# A nanobody against peptide deformylase: side chains at the interface

The nanobody in this study covers a mixed surface on bacterial peptide deformylase. Several strands offer small polar and aliphatic side chains, an adjoining loop exposes its backbone, and a helix contributes a tyrosine and a leucine. Glutamates add negative charge to the site.

Target sequence: MNIALLGEDVLRQTAQAVEDFSDAGLAAFIAKLKQAMLAAGGIGIAAPQVFDPRAVMIIASKANERYPDAPDMLPVVMINPTIISCSPEMEKGWEGCLSVPKLRGLVPRHRQVTFSYQDEQGTEHCLTWQGFLARIFQHEYDHLTGKVWLDRVESMADVIAEEVYFSRLQANR

Starting binder sequence: QLQLVESGGGLVQAGGSMRLSCAASRNILPFFMGWHRQAPGKQRELVAKIRGGTTDYADSVKGRFTISRDNTKNTVYLQMNSLKVEDTAVYYCAAYYPIQQEYYWGQGTQVTVSS

Modelled complex:
Amino acid sequence: MNIALLGEDVLRQTAQAVEDFSDAGLAAFIAKLKQAMLAAGGIGIAAPQVFDPRAVMIIASKANERYPDAPDMLPVVMINPTIISCSPEMEKGWEGCLSVPKLRGLVPRHRQVTFSYQDEQGTEHCLTWQGFLARIFQHEYDHLTGKVWLDRVESMADVIAEEVYFSRLQANR
Amino acid sequence: QLQLVESGGGLVQAGGSMRLSCAASRNILPFFMGWHRQAPGKQRELVAKIRGGTTDYADSVKGRFTISRDNTKNTVYLQMNSLKVEDTAVYYCAAYYPIQQEYYWGQGTQVTVSS
């Protein structure tokens, strides 16, 4: 799968709801989307990032070199996600994504998010996440609404080269 | 596109109960579902909405009306208890898809509460 880069039209489009959960093409697509995320060392991915217009995303937080503070979890496939409510409290945190290569930014996100989604069988789930997981959810959900993390930074001074970001991580240890 | 069909309206005496149904033509889980009403000579107003299991009600109907949904039947319900003459209106089912910011409306069902 090719990764859509900043400037590609699909990254600015709003996602289409998934209606047919028995479609074998959907199951095959989700399997490939998981592989693309894992091969790139990502902790989340949204379908528009691989040129697919559907409201599908995957969150698979795991500590790694790109995200050393990520909590571990099993991958969660989220179809037709919607935000129900957000905390008034905001936190800034470092973000990057496959669609905005070589950059990282300090991005404000809601500290806590309550949301719903359907799993691969179409069953509804409603969860409340906070901290880093809430950040990943909001990051991937933005892709479904035609946004990238650059749209959320308060100042371009909060955007740095990824090499500088990793240098800072090593210096702080 | 998403089609919504209301049913269950009619004539009822004050103090009585009535249940409205809204059948959707497809999966309602991506949508925020709600009921609105329009009394003669008034603007359409929100009555109740349901978003991922969370419900919200207009002050005028709190404690008397209950919104619910059955996702397996793609149907939303409005249980109306302790009905008042002031509840007389055309009741509309609405669906809102937040990712695309689109509204879908039913044609409405009349509820008439007699004294």

All structures and binding outcomes here are computed predictions, not assay results. Residues are numbered sequentially along each chain, without an antibody numbering scheme.

Of the binder's three recognition loops, CDR1 initially reaches from target Glu19 across Thr82 to Glu124. CDR2 lies by target Ile84, and CDR3 meets both the target loop at Thr14 to Ala17 and the helix bearing Tyr141 and Leu144. Each mutant is made from, and compared with, the best design so far, called the template.

## 1. Arg26His + Gly52Asp

Binder Arg26, in CDR1, forms a salt bridge with target Glu19, while Gly52, in CDR2, grazes target Ile84, Ser116, Glu124 and Cys126. The double mutant's predicted interaction loses strength against the template, and no reliable pose emerges. Histidine probably weakens the ion pair, and aspartate may repel Glu124, but the two effects cannot be separated.

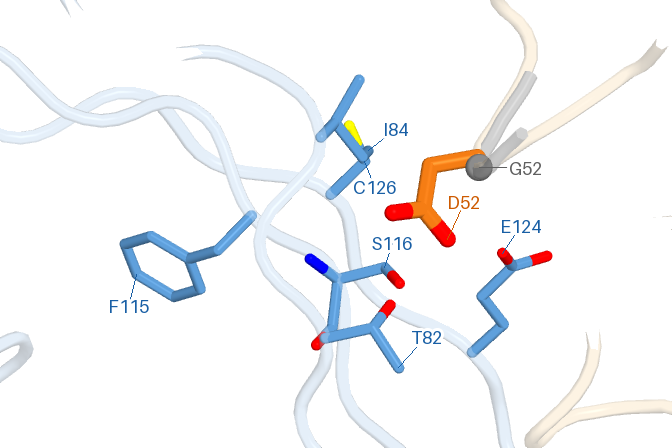
Gly52Asp overlaid on the template's pose, with the old residue gray, the new one orange and target residues, including Ile84, Glu124 and Cys126, blue. In every panel, a dashed line is a polar contact in that particular model; the text counts only contacts that most of the models share.

## 2. Ile99Pro

Ile99, in CDR3, nestles among target Thr14, Ala15, Tyr141 and Leu144. The computed effect of Ile99Pro on binding is detrimental, and the mutant cannot be placed with confidence. Proline likely fills less of the space between the target's loop and helix, and it also constrains the CDR3 backbone.

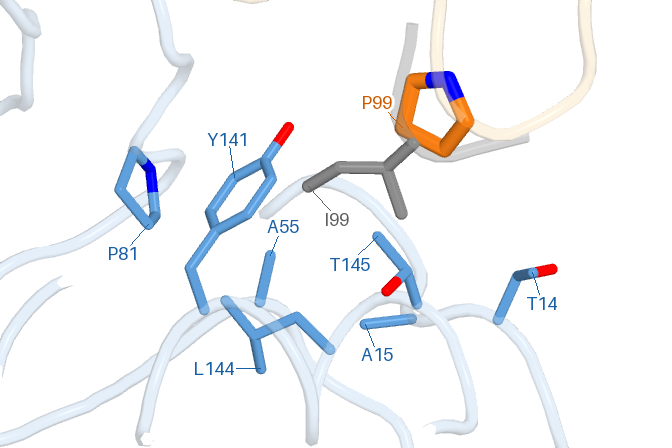
Ile99Pro overlaid on the template's pose, among target Thr14, Ala15, Tyr141 and Leu144.

## 3. Pro98Asn

The neighboring CDR3 residue, Pro98, rests against target Thr82. For the binder carrying Pro98Asn, modelled association is disfavored relative to the template. Its pose is uncertain, so the contacts offer no explanation. The starting design remains the template.

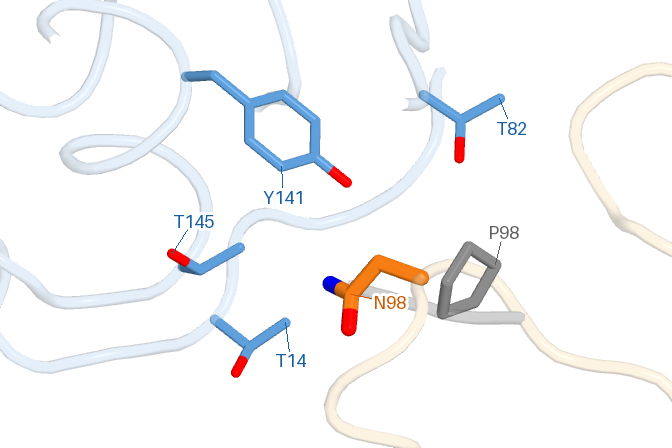
Pro98Asn near target Thr82, Tyr141 and Thr145.

## 4. Glu102Lys

Glu102, in CDR3, makes no lasting contact with the target, and lysine reverses its charge. The model suggests that Glu102Lys leaves affinity far higher than before, and this mutant becomes the template.

Lys102 has no steady partner either, but binder Gln100 now lies against target Thr14 and hydrogen-bonds to its backbone. The benefit appears indirect: removing a negative charge may ease the approach to a glutamate-bearing surface, or let CDR3 settle differently.

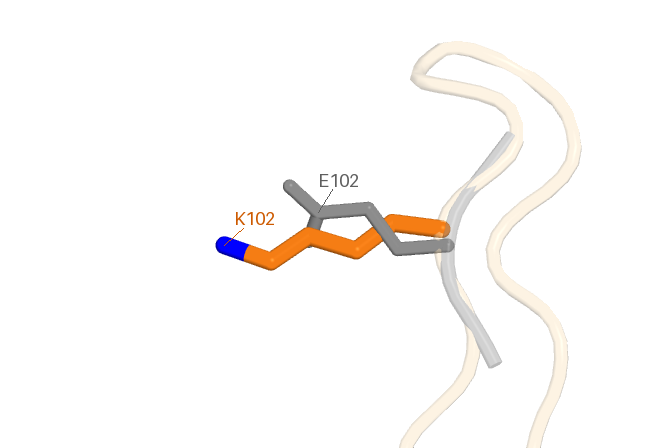
Glu102Lys, with no target residue near enough to be drawn.

## 5. Gly52Glu

Binder Gly52 lightly brushes target Ile84 and Cys126. Gly52Glu is predicted to make the nanobody a far looser binder than the template, with no dependable pose. A long acidic side chain may crowd the target strands while bringing like charges together near target Glu124.

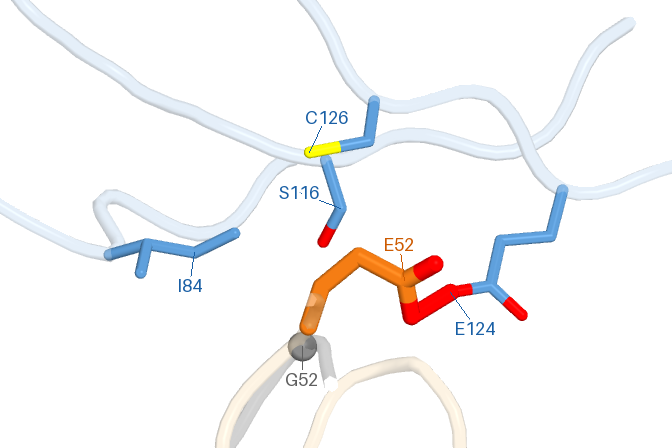
Gly52Glu beside target Ile84, Ser116, Glu124 and Cys126.

## 6. Arg51Lys + Gly52Ala

In the template's CDR2, Arg51 only skims target Ile84, and Gly52 makes marginal contact with target Ile84 and Cys126. With both mutations present, the binder's hold is expected to tighten, and the pair is carried forward.

Lys51 lies across target Thr82 and Ile84, hydrogen-bonds to Ser116 and forms a salt bridge with Glu124. Ala52 sets its methyl group against target Cys126, while binder Asn27 loses its hydrogen bond to target Gln118. Lysine seems suited to these strands because it combines a hydrocarbon stem with a charged tip, though either mutation could account for the gain.

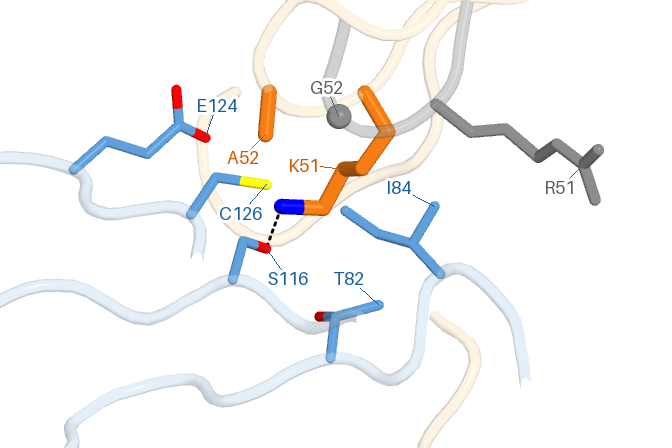
Arg51Lys + Gly52Ala with target Thr82, Ile84, Ser116, Glu124 and Cys126.

## 7. Pro98Leu

Binder Pro98 still touches only target Thr82. The modelled interaction of the Pro98Leu mutant gains strength over the template, which it replaces. Leu98 reaches target Ile83 as well as Thr82, and binder Ala52 picks up contact with target Glu124. The longer side chain plausibly helps by covering more of the strand.

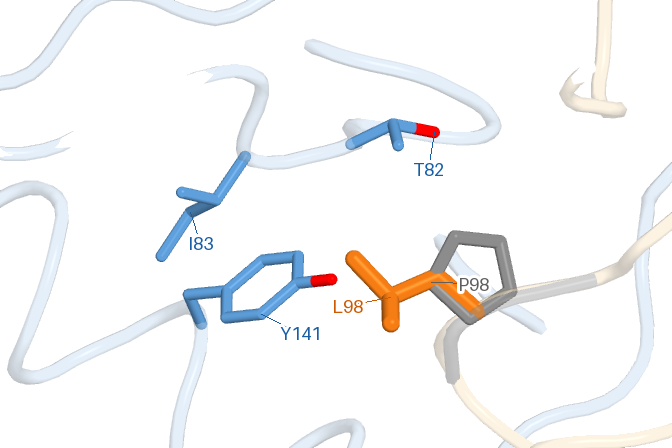
Pro98Leu alongside target Thr82, Ile83 and Tyr141.

## 8. Phe32Ile + Ile99Tyr

Phe32, in CDR1, covers target Thr82 and Ile84, while binder Ile99 sits between the target's loop and helix. The predicted effect of the two mutations is strongly detrimental, and no trustworthy pose is found. Tyrosine may be too bulky for the space that isoleucine fills, but this mutant alone cannot assign the loss.

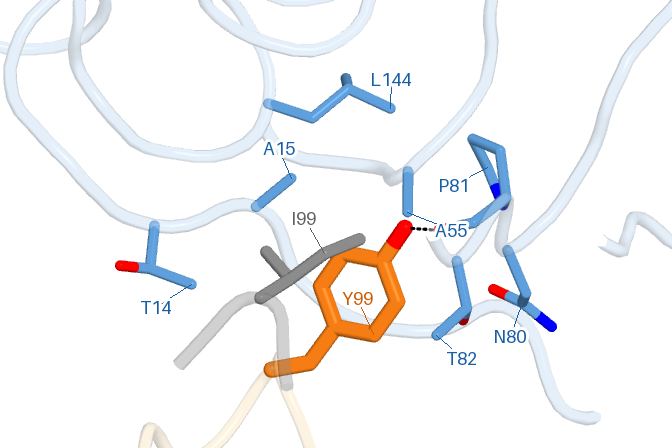
Ile99Tyr among target Thr14, Ala15, Pro81 and Leu144.

## 9. Phe31Tyr

Phe31, in CDR1, has no persistent target contact, and tyrosine adds a hydroxyl to its ring. For this mutant, computed association is on par with the template, which keeps Phe31. Tyr31 hydrogen-bonds to target Glu19, but binder Arg26 loses its salt bridge to that residue. One polar interaction seems simply to replace another.

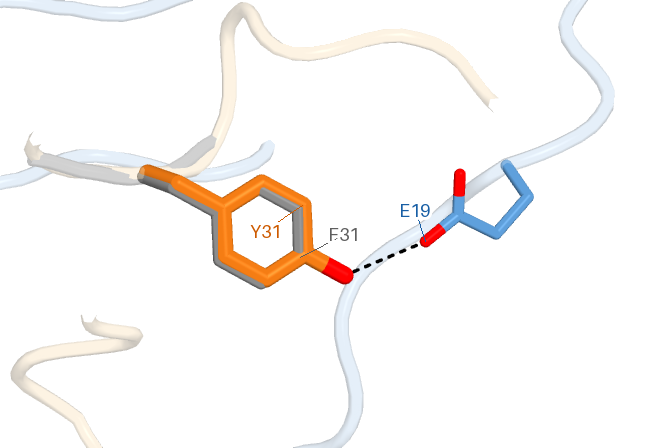
Phe31Tyr next to target Glu19.

## 10. Phe32Pro + Tyr97Ala

Binder Phe32 lies over target Thr82 and Ile84. Tyr97, in CDR3, leans on target Ala17 and hydrogen-bonds to the backbone of Ala15 and Ala17. The model suggests that these mutations leave affinity far lower than before, with the pose unresolved. Both aromatic side chains are gone, and proline may also distort CDR1. How much each change costs is unknown.

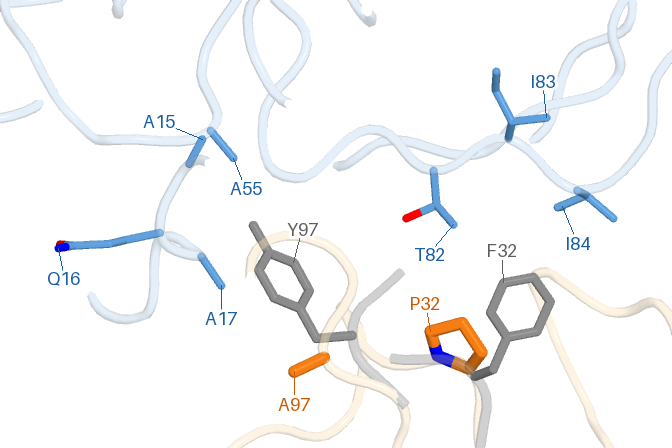
Phe32Pro + Tyr97Ala overlaid on the template's pose, near target Ala15, Ala17, Thr82 and Ile84.

## 11. Ile99Arg

Binder Ile99 presents a wholly nonpolar side chain to target Thr14, Ala15, Tyr141 and Leu144. In the prediction, Ile99Arg makes a much looser binder, with no convincing placement. Arginine is long and its charge is costly to bury. Together with the proline and tyrosine mutants, this suggests a recess suited to a compact, branched hydrocarbon.

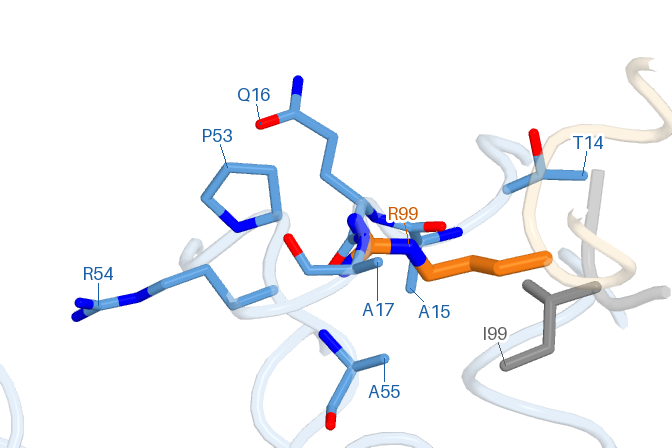
Ile99Arg overlaid on the template's pose, near target Thr14, Ala15, Arg54 and Ala55.

## 12. Phe32Leu

The ring of binder Phe32 spans target Thr82 and Ile84. With leucine in its place, the binder's hold is expected to loosen. Leu32 maintains no regular contact with the target. Hydrophobicity alone therefore seems insufficient: the side chain also needs a shape that meets the strand.

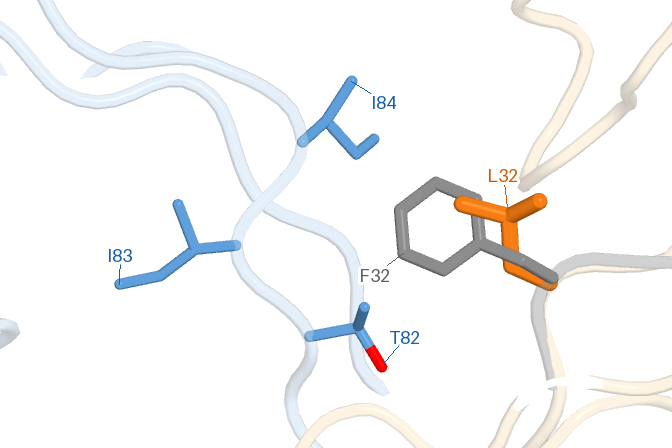
Phe32Leu with target Thr82, Ile83 and Ile84.

## 13. Leu98Asn

Binder Leu98 contacts target Thr82 and Ile83. The predicted interaction of the Leu98Asn mutant keeps about the strength of the template, and leucine stays.

Asn98 gives up that packing for a hydrogen bond to target Tyr141, apparently an even trade. Asparagine fares worse in mutant 3, so its value probably depends on the rest of the interface.

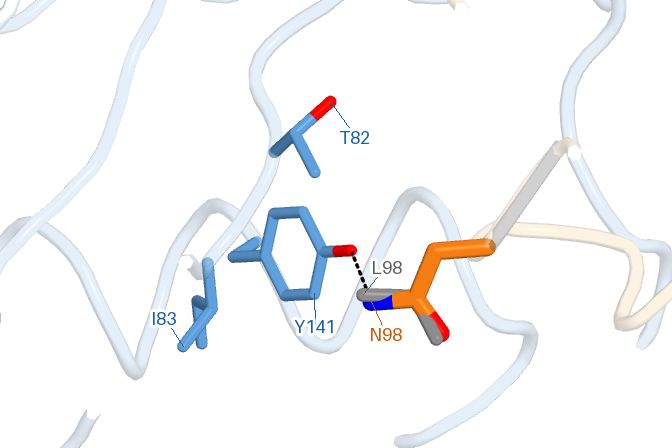
Leu98Asn near target Thr82, Ile83 and Tyr141.

## 14. Leu98Val

Valine shortens binder Leu98, which lies along target Thr82 and Ile83. The computed effect on binding is neutral, and the template is unchanged. Val98 retains only the Thr82 contact, while binder Ile99 gains one with target Thr145, which may compensate.

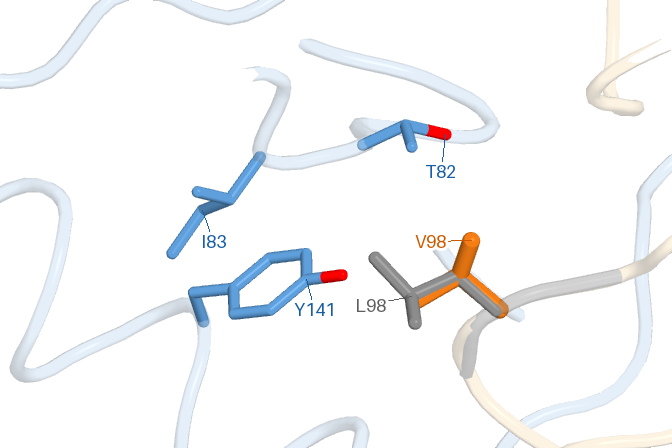
Leu98Val beside target Thr82, Ile83 and Tyr141.

## 15. Thr54Val + Leu98Pro + Lys102Thr

Thr54, in CDR2, touches target Ile84. Binder Leu98 meets target Thr82 and Ile83, and Lys102 has no fixed partner. For the triple mutant, modelled association is on par with the template, and none of its mutations is kept.

Val54 preserves the Ile84 contact, Pro98 reaches only Thr82, and Thr102 remains unengaged. Opposing effects could cancel, but the result hints that losing glutamate at binder position 102 matters more than gaining lysine.

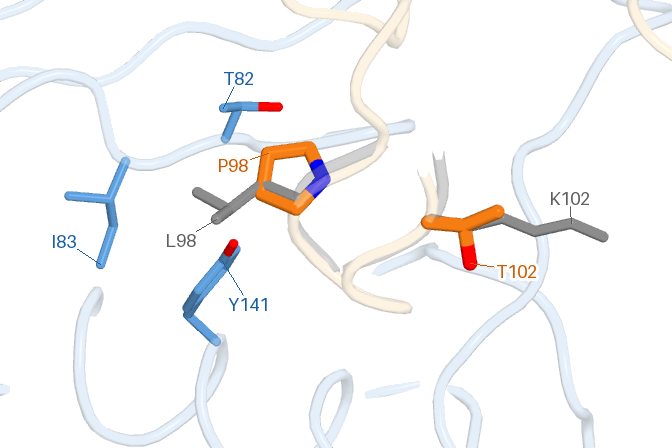
Leu98Pro + Lys102Thr, with target Thr82, Ile83 and Tyr141.

## 16. Phe32Ile + Thr54Ile + Leu98Gln

All three binder residues face one target strand: Phe32 at Thr82 and Ile84, Thr54 at Ile84, and Leu98 at Thr82 and Ile83. The model suggests that the combination leaves affinity higher than before, and it becomes the template.

Gln98 retains leucine's packing and adds hydrogen bonds to target Tyr141 and the Ile83 backbone. Ile54 rests on target Ile84, Ile32 touches only target Thr82, and binder Lys51 loses its hydrogen bond to target Ser116. Glutamine's union of reach and polarity is a plausible cause of the gain, but it is not tested alone.

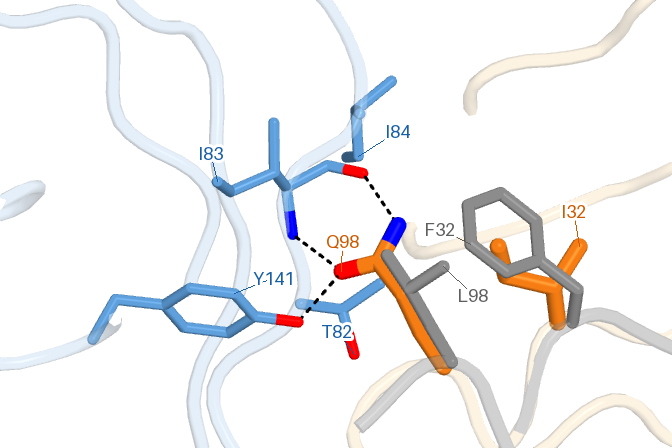
Phe32Ile + Leu98Gln with target Thr82, Ile83, Ile84 and Tyr141.

## 17. Lys51Tyr

Binder Lys51 crosses target Thr82 and Ile84 and pairs with Glu124. Lys51Tyr is predicted to make a far looser binder than the template.

Tyr51 packs against target Thr82 and Ser116 and hydrogen-bonds to Thr82, Gln118 and the Asn80 backbone. Elsewhere, binder Asn27 bonds to the backbone of target Glu19, the binder's Leu29 backbone bonds to target Gln118, and binder Tyr97 meets target Gln16. However, the lysine's salt bridge is gone, and binder Ala52 leaves target Cys126. The ring may push the binder into a shifted fit whose new contacts do not repay these losses.

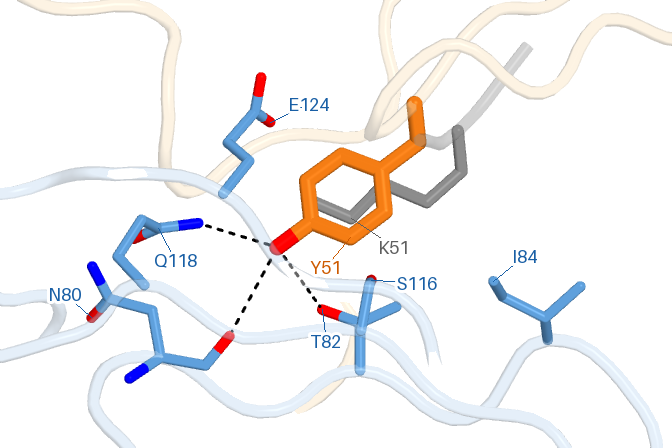
Lys51Tyr among target Asn80, Thr82, Ser116, Gln118 and Glu124.

## 18. Ile32Phe

Binder Ile32 touches target Thr82, and this mutation restores the original ring. With Ile32Phe present, the binder's hold is expected to stay about the same, so the template keeps isoleucine.

Phe32 reaches target Ile84 as well as Thr82, and binder Lys51 regains its hydrogen bond to target Ser116, without evident benefit. Since both residues serve here, the gain in mutant 16 probably arises at binder position 54, position 98 or both, and the loss in mutant 8 from Ile99Tyr.

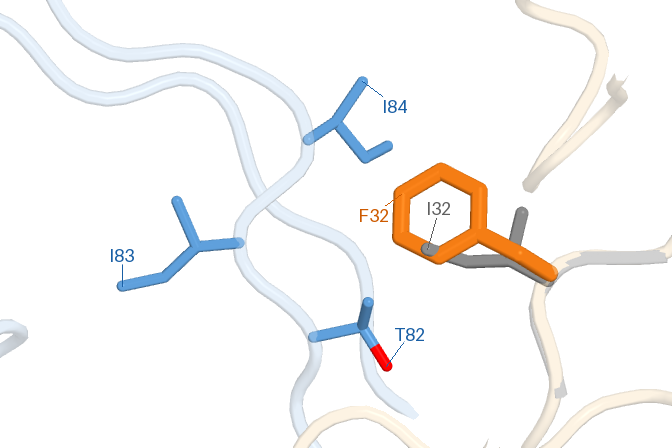
Ile32Phe beside target Thr82, Ile83 and Ile84.

## What this surface asks of a binder

The best design is mutant 16, which has a confidently modelled interface and is predicted to bind far better than the start. It carries Phe32Ile + Arg51Lys + Gly52Ala + Thr54Ile + Pro98Gln + Glu102Lys.

Final binder sequence: QLQLVESGGGLVQAGGSMRLSCAASRNILPFIMGWHRQAPGKQRELVAKIKAGITDYADSVKGRFTISRDNTKNTVYLQMNSLKVEDTAVYYCAAYYQIQQKYYWGQGTQVTVSS

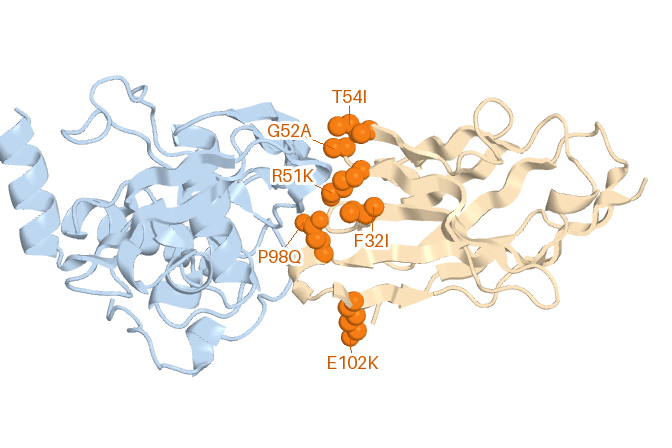
The final complex, with the target pale blue, the binder pale orange and side chains that differ from the start as orange spheres.

In CDR3, the predictions favor a compact hydrophobic isoleucine at position 99, between the target's loop and helix, with Tyr97 and Gln100 hydrogen-bonding to the loop backbone. Position 98 is more permissive in the later templates, and glutamine there both packs against the strand and forms hydrogen bonds. Position 102 is best kept free of glutamate, although it makes no steady contact.

Along the target strands, the favored arrangement is lysine at binder position 51 to pair with target Glu124, a small uncharged residue at 52 beside target Cys126, and a branched side chain at 54 against target Ile84. Isoleucine or phenylalanine at binder position 32 covers target Thr82. Binder Leu29 and Pro30 add packing, while Arg26 and framework Arg69 pair with target Glu19 and Glu124, respectively, though none of these four is tested alone.

The predictions disfavor an acid at binder position 52, tyrosine at 51, leucine at 32, and proline, arginine or probably tyrosine at 99. They give no reward for extra hydrogen bonds that come at the cost of an existing salt bridge.